# Side-chain swaps in a minibinder against a Saprospira Nudix hydrolase domain-containing protein

## The starting design

The starting design is a 63-residue minibinder that lays two helices against a Nudix hydrolase domain-containing protein from Saprospira. Binding has not been measured, and every structure and outcome described here is a computed prediction.

Target sequence: MTSFHLGVGAIICSSDQQLFFVQQKDETYPLPQWRLALSVWGGAVEAEDESPEIALYRELQEELRWQPEQPPIFIGQFKIKSVQEFELCLFKIILPKEELEQLAQQPVYEGYGRLLDAESLQKYSWVWDLGTVIYQEIIEKGPKG

Starting binder sequence: SKEEQLEILIETFLKQARELGKEMVEVKAKVSPEEFEKLQEIFPQKFNEIFENYREIRKKIKQ

Backbone model:
Amino acid sequence: MTSFHLGVGAIICSSDQQLFFVQQKDETYPLPQWRLALSVWGGAVEAEDESPEIALYRELQEELRWQPEQPPIFIGQFKIKSVQEFELCLFKIILPKEELEQLAQQPVYEGYGRLLDAESLQKYSWVWDLGTVIYQEIIEKGPKG
Amino acid sequence: SKEEQLEILIETFLKQARELGKEMVEVKAKVSPEEFEKLQEIFPQKFNEIFENYREIRKKIKQ
């Protein structure tokens, strides 16, 4: 039985939002409808996480073995209504384009890493139907947003 | 208070994690890709040490 009610996730992007570094689920993902779908970097908030930001740093270590130099920007907490319902604390992590490209060249430890522009992000399915929240809260609002 | 101690713990952890991220960027800029690949295992070890210290202090605060 899962006790998951709250998750964290980050979109990693350039300051001008020309490039985004996102996870793509691989062919072994348990939910077949979301194999090869995009996702944020993150996961469930655990009991030991005294804040969503701690959970995010733990998940970034697990999935990327990487930590941002600058604080992640908290976008908001959103109710996700998909095949299951949960709350998501969504963050944006901004990197200079060169650092973003270098990060994307490193191994990832869950799924595949994808470096995509905003138009391309909209062409994929997203796990938990997150595409709407990502578009509305990050892409549509733009770099100032 | 326990609340104040937890706030300090959170701030300390986040500062240490960001400092590790900065160190990774600085090292990556100074070494070849091949040298950095060999060093990548060290950064996970450092993070694990930071996080284990966080867990240990958290347990003491919550006793």

On the binder's first helix, L6, I10, F13, L14, A17 and R18 run along a stretch of the target that includes the loop residue E50 and the helical residues E53, I54 and Y57. Farther on, binder K22, M24 and K28 reach target E69, W66 and Q102, respectively.

On the second helix, binder Q40 hydrogen-bonds to target Q106, P44 rests on target R65, and F47 lies against target Y57, R58, Q61 and Q67. Binder F51 and Y54 continue this face, and binder R55, R58 and K62 form salt bridges with the acidic target loop carrying E48 and E50.

Each mutant is built on the current lead, the best design up to that point, and is compared with it.

## L6Q and F43R

Introduced together, L to Q at position 6 and F to R at position 43 are a large setback for predicted binding. In the starting design, binder L6 packs against target E50, while F43 only grazes target Q61. The mutant has no reliable docked pose, so its new contacts cannot be described. Both swaps replace a hydrophobic side chain with a polar one, which could weaken the interface or the binder's own packing, but their effects cannot be separated. Neither is kept.

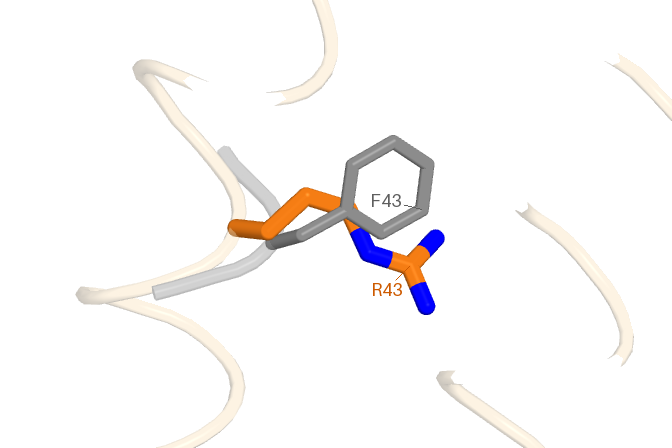
The F43R swap, with the mutant laid onto the earlier design's pose and no target residue near enough to draw; close-ups show the old side chain in gray, the new one in orange and target residues in blue. The close-ups each come from a single predicted structure, whose polar contacts are dashed; only those that persist from model to model count as bonds in the text.

## L6S

If the binder is given L to S at position 6, it is expected to bind the target far worse. The leucine on the first helix leans on target E50, and with serine the complex no longer settles into a trustworthy arrangement. Because this swap stands alone, it shows that position 6 is sensitive. Serine is probably too small and polar to cover the methylene groups of the glutamate, and it also favors helices less than leucine does. L6 stays.

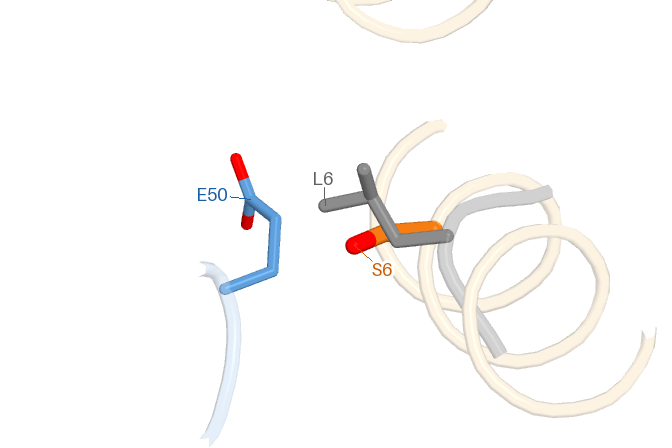
The L6S swap on the binder, with target E50.

## I57T

According to the prediction, I to T at position 57 makes the binder about as good as before at holding the target. Neither side chain makes a lasting target contact from this spot on the second helix. A backbone hydrogen bond appears between binder P44 and target Q61, without a clear benefit. Position 57 seems to tolerate the added polarity because it lies outside the interface. The swap is not carried forward.

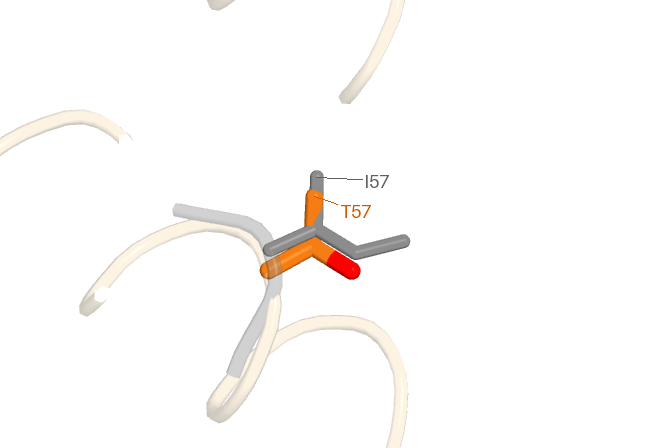
The I57T swap, with no target residue near enough to draw.

## P44T

With the current lead as the baseline, P to T at position 44 greatly raises predicted affinity for the target. The proline packs on target R65, whereas the threonine only brushes R65 and Q61. Meanwhile, target Q106 changes its hydrogen-bond partner from binder Q40 to binder K28.

These contacts do not readily explain so large a gain. A plausible cause lies in the backbone: proline lacks the amide hydrogen needed for regular helical bonding, so removing it may let the second helix form and seat more easily. This mutant becomes the current lead.

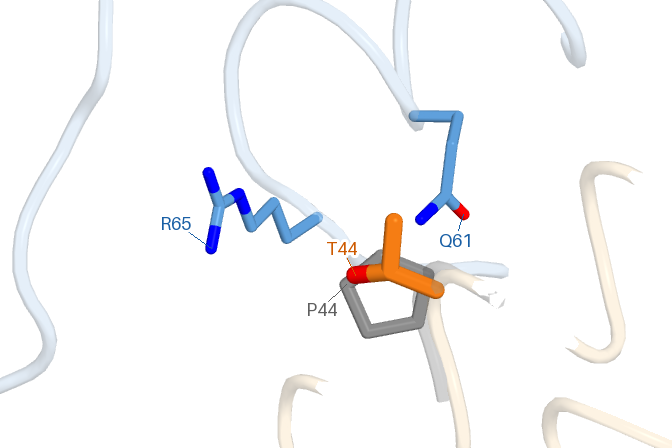
The P44T swap on the binder, with target Q61 and R65.

## G21S and Q40W

The binder is changed by G to S at position 21 and Q to W at position 40, and a severe impairment of binding is predicted. In the lead, G21 lightly touches target Q67 and P68, and Q40 lightly touches target R65 and Q106. No dependable pose emerges for the mutant. Serine adds a side chain where there was none, and tryptophan adds a broad ring, so crowding at either site is possible. Neither swap can be singled out, and both are dropped.

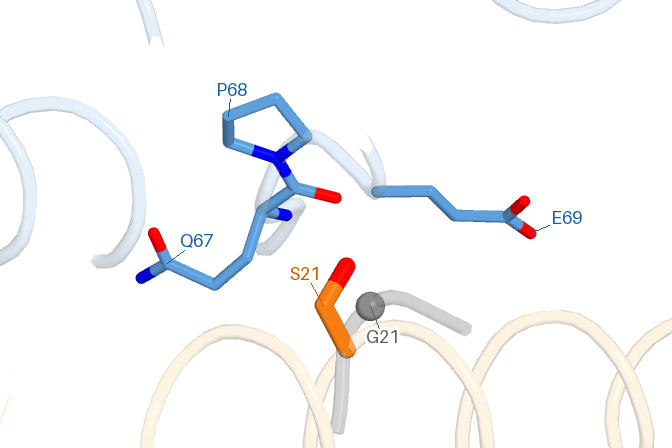
The G21S swap on the binder, with target Q67, P68 and E69.

## G21Y and F47Q

Per the model, binding after G to Y at position 21 and F to Q at position 47 moves sharply downward from the current lead. The binder also docks differently. Y21 leaves the neighborhood of target Q67 and P68 to pack on E50 and S51, with a hydrogen bond to the E50 backbone. Position 47 gives up target Q61 and Q67 and lies against P71.

The new contacts belong to a displaced binder and do not add to the original interface. The extra bulk at 21, the lost ring at 47, or both could drive the move. The lead is unchanged.

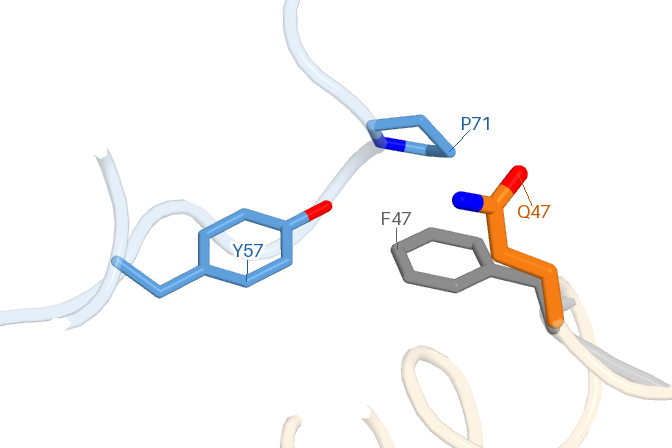
The F47Q swap, with the old binder laid onto the new pose and target Y57 and P71 drawn.

## F47M

On its own, F to M at position 47 is a major setback for modelled binding. Methionine packs on the same target residues as phenylalanine, Q61 and Q67. Binder F51 picks up contacts with target Y57 and Q61, while binder K28 loses its hydrogen bond to target Q106.

Keeping the same neighbors is evidently not enough. A flat, rigid ring can lie against glutamine side chains and may brace the helix in a way that a flexible chain cannot. F47 is retained.

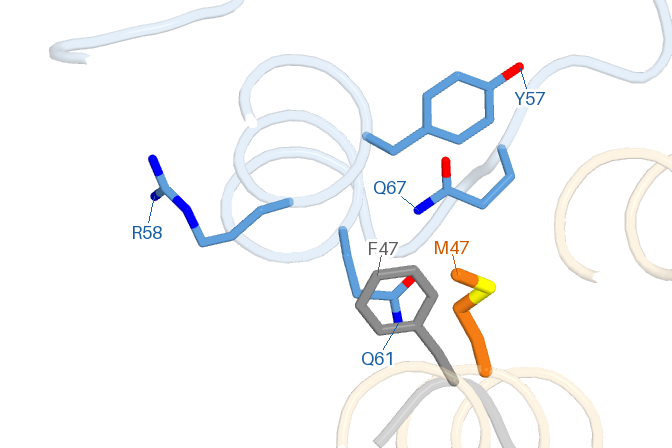
The F47M swap on the binder, with target Y57, R58, Q61 and Q67.

## L14H

Given L to H at position 14, the binder is predicted to bind the target much worse. L14 sits midway along the first helix and packs on target E53 and Y57. With histidine there, the binder cannot be placed with any certainty. The site probably needs nonpolar packing against the tyrosine, and the polar imidazole ring may be both a poor fit and costly to bury. The swap is discarded.

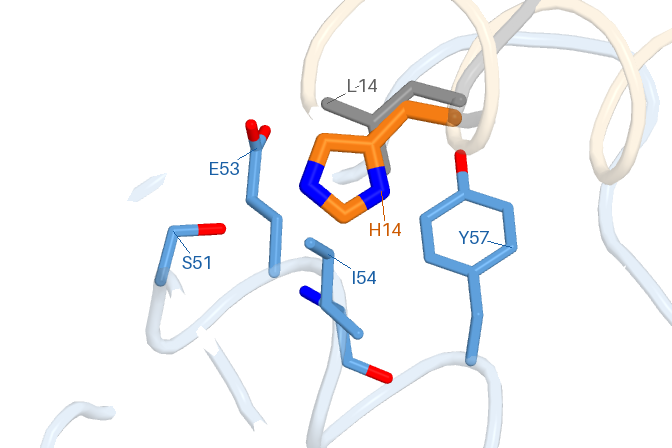
The L14H swap, with the mutant laid onto the earlier design's pose and target S51, E53, I54 and Y57 drawn.

## R18Q

According to the prediction, R to Q at position 18 makes the binder worse at holding the target. Glutamine preserves the packing on target Y57 and P71 and adds a hydrogen bond to Y57. Binder K28 and R55 also gain packing on target Q102 and E48, respectively.

The contacts alone therefore do not account for the decline. One possibility is that arginine's length and positive charge suit a surface with acidic residues such as target E69 nearby. R18 remains in the lead.

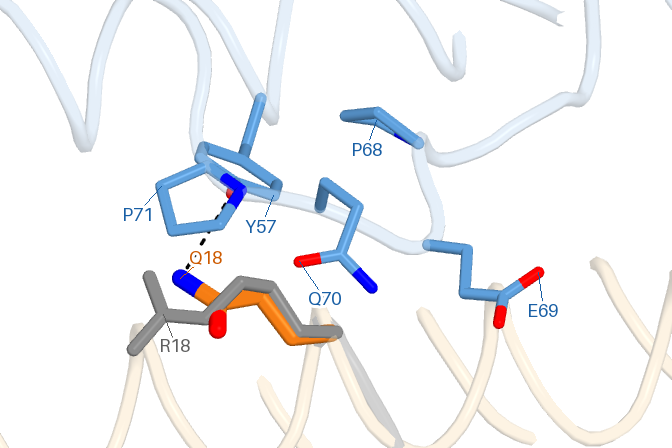
The R18Q swap on the binder, with target Y57, P68, E69, Q70 and P71.

## F47L

Relative to the current lead, F to L at position 47 steeply lowers computed affinity. The phenylalanine rests on target Q61 and Q67, and the leucine mutant yields no credible pose. Leucine and methionine are both hydrophobic, yet neither substitutes for phenylalanine. This suggests that the size and flat shape of the ring matter here, and F47 is again retained.

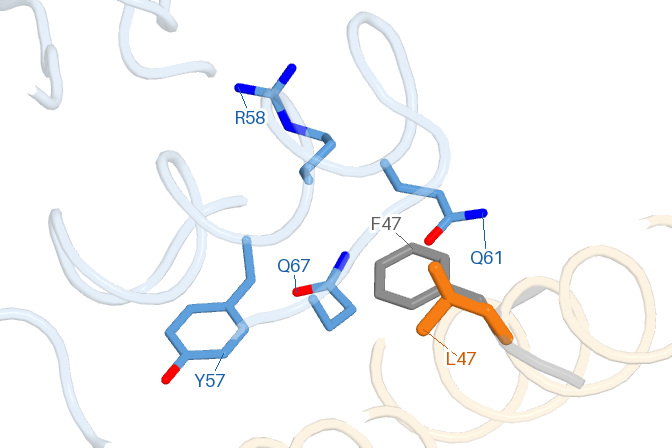
The F47L swap, with the mutant laid onto the earlier design's pose and target Y57, R58, Q61 and Q67 drawn.

## M24Q and R55K

The binder is changed by M to Q at position 24 and R to K at position 55, and what follows is an enhancement of predicted binding. M24 makes only glancing contact with target R65 and W66, whereas Q24 hydrogen-bonds to the R65 backbone. At position 55, a salt bridge with target E48 gives way to simple packing on that residue. Binder R58 also stops packing on target E50.

An amide side chain is a natural partner for an exposed loop backbone, so Q24 offers a plausible explanation, although neither swap is tested alone. Both enter the current lead.

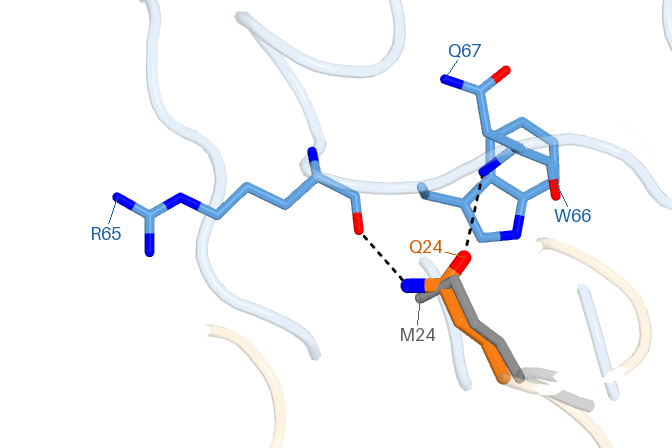
The M24Q swap on the binder, with target R65, W66 and Q67.

## F13V

Per the model, F to V at position 13 sends binding far below that of the current lead. Binder F13 covers target I54 and Y57, the hydrophobic patch on the target helix. The valine mutant has no well-defined binding position. Valine is probably too short to span both residues, and its branching near the backbone is less suited to a helix. F13 is kept.

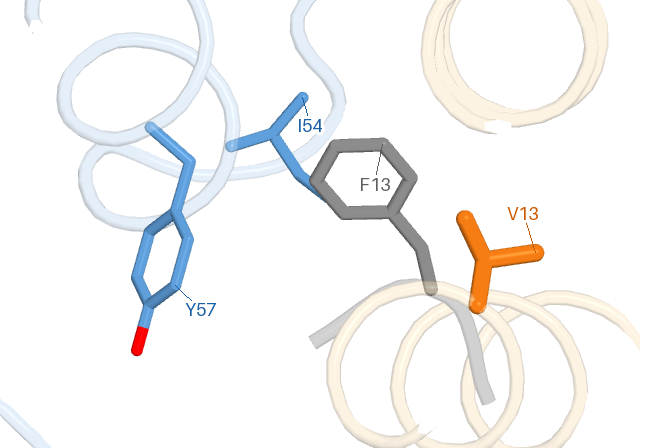
The F13V swap, with the mutant laid onto the earlier design's pose and target I54 and Y57 drawn.

## Q16K and V25R

Introduced into this binder, Q to K at position 16 and V to R at position 25 are an improvement for predicted binding. Position 16 has no persistent target contact before or after. V25 scarcely reaches target E69 and E99, but R25 packs on both and forms salt bridges with them. Binder Q40 also gains packing on target R65.

A long, positively charged side chain is well matched to these glutamates, so R25 is the likelier contributor. K16 could still help through overall charge or helix stability, and the pair is not separated. Both swaps are carried forward in the new lead.

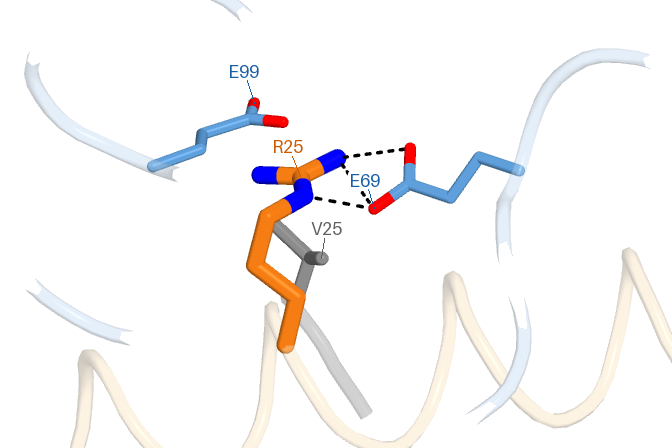
The V25R swap on the binder, with target E69 and E99.

## L6M

If the binder is given L to M at position 6, it is expected to bind the target about as well as before. Methionine packs on target E50 just as leucine does. Set beside the serine mutant and the paired glutamine mutant, this suggests that position 6 needs a sizable nonpolar side chain, with some freedom in its shape. The lead keeps L6.

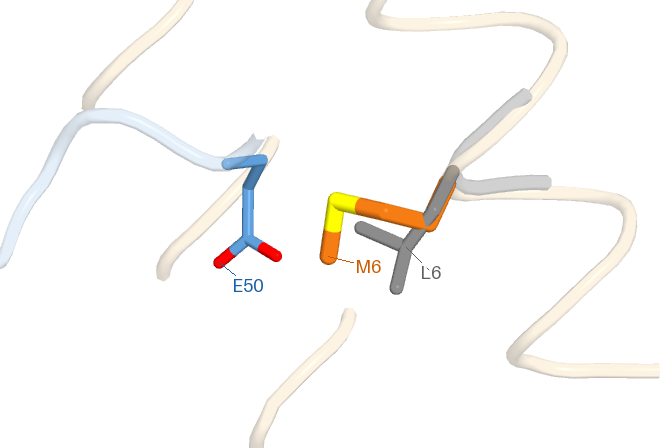
The L6M swap on the binder, with target E50.

## K28R

According to the prediction, K to R at position 28 leaves the binder no clearly better or worse at holding the target. Lysine hydrogen-bonds to target Q106 and to the backbone of target Q102. Arginine loses these bonds and packs on Q102, while binder F36 gains contact with Q106. The new packing may offset the lost bonds, or those bonds may contribute little. K28 stays.

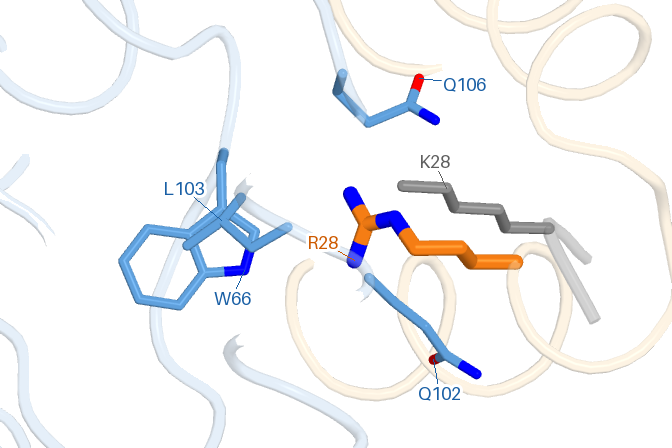
The K28R swap on the binder, with target W66, Q102, L103 and Q106.

## G21K and F51M

Against the current lead, G to K at position 21 and F to M at position 51 greatly lower predicted affinity. G21 just skims target Q67 and E69, whereas K21 packs on both and hydrogen-bonds to the Q67 backbone. M51 keeps the contact that F51 makes with target R58, and binder F47 gains packing on target Y57.

However, binder A17 loses target Q67, and binder R18 loses both its packing and the hydrogen bond it makes to target Y57 in this lead. The lysine may wedge the first helix away from the target, but the loss of the ring at 51 could also be responsible. Neither swap is kept.

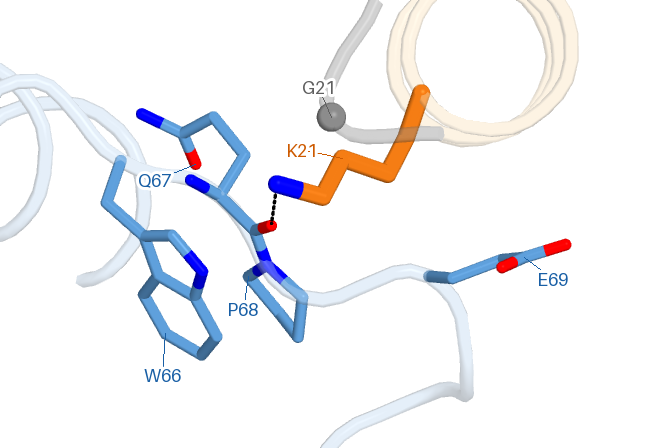
The G21K swap on the binder, with target W66, Q67, P68 and E69.

## The final design

The best design overall is the lead that arose from the Q16K and V25R mutant. It carries Q16K, M24Q, V25R, P44T and R55K. Its predicted binding is far better than that of the starting design, and its interface is modelled with confidence.

Final binder sequence: SKEEQLEILIETFLKKARELGKEQREVKAKVSPEEFEKLQEIFTQKFNEIFENYKEIRKKIKQ

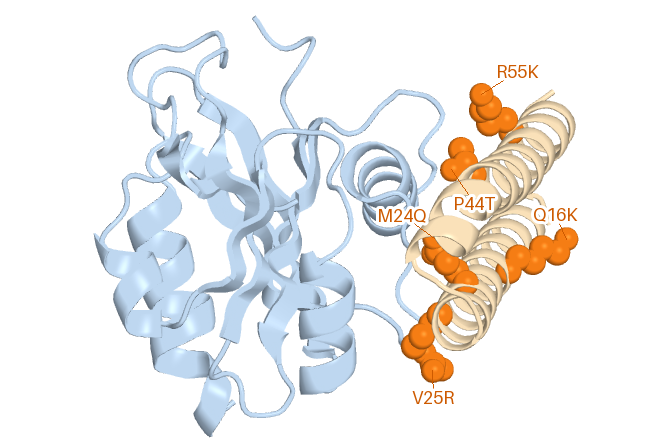
The whole final complex, with the target in pale blue, the binder in pale orange and the side chains that differ from the start as orange spheres.

## What the predictions favor against this target

The predictions favor a hydrophobic face over target E50, I54 and Y57, with leucine or methionine at binder position 6, phenylalanine at 13 and leucine at 14. On the second helix, they favor the aromatic ring of F47 against target R58, Q61 and Q67, and threonine over proline at 44.

Around this core, they favor long basic side chains near the target's glutamates. Arginine is preferred to glutamine at binder position 18, and R25, introduced as part of a pair, bridges target E69 and E99. Binder R58 and K62 pair with target E50, though neither is varied. Q24, also introduced in a pair, offers a polar partner for the target R65 backbone. Position 28 accepts lysine or arginine, and position 57 tolerates threonine.

The changes to avoid are shrinking F13, making positions 6 or 14 polar, and replacing F47 with a non-aromatic side chain. Glycine is the cautious choice at 21, since every mutant that enlarges it fares far worse, although each also carries a second swap. Added contacts are no guarantee of better predicted binding, especially when the binder shifts away from its packing on target Y57.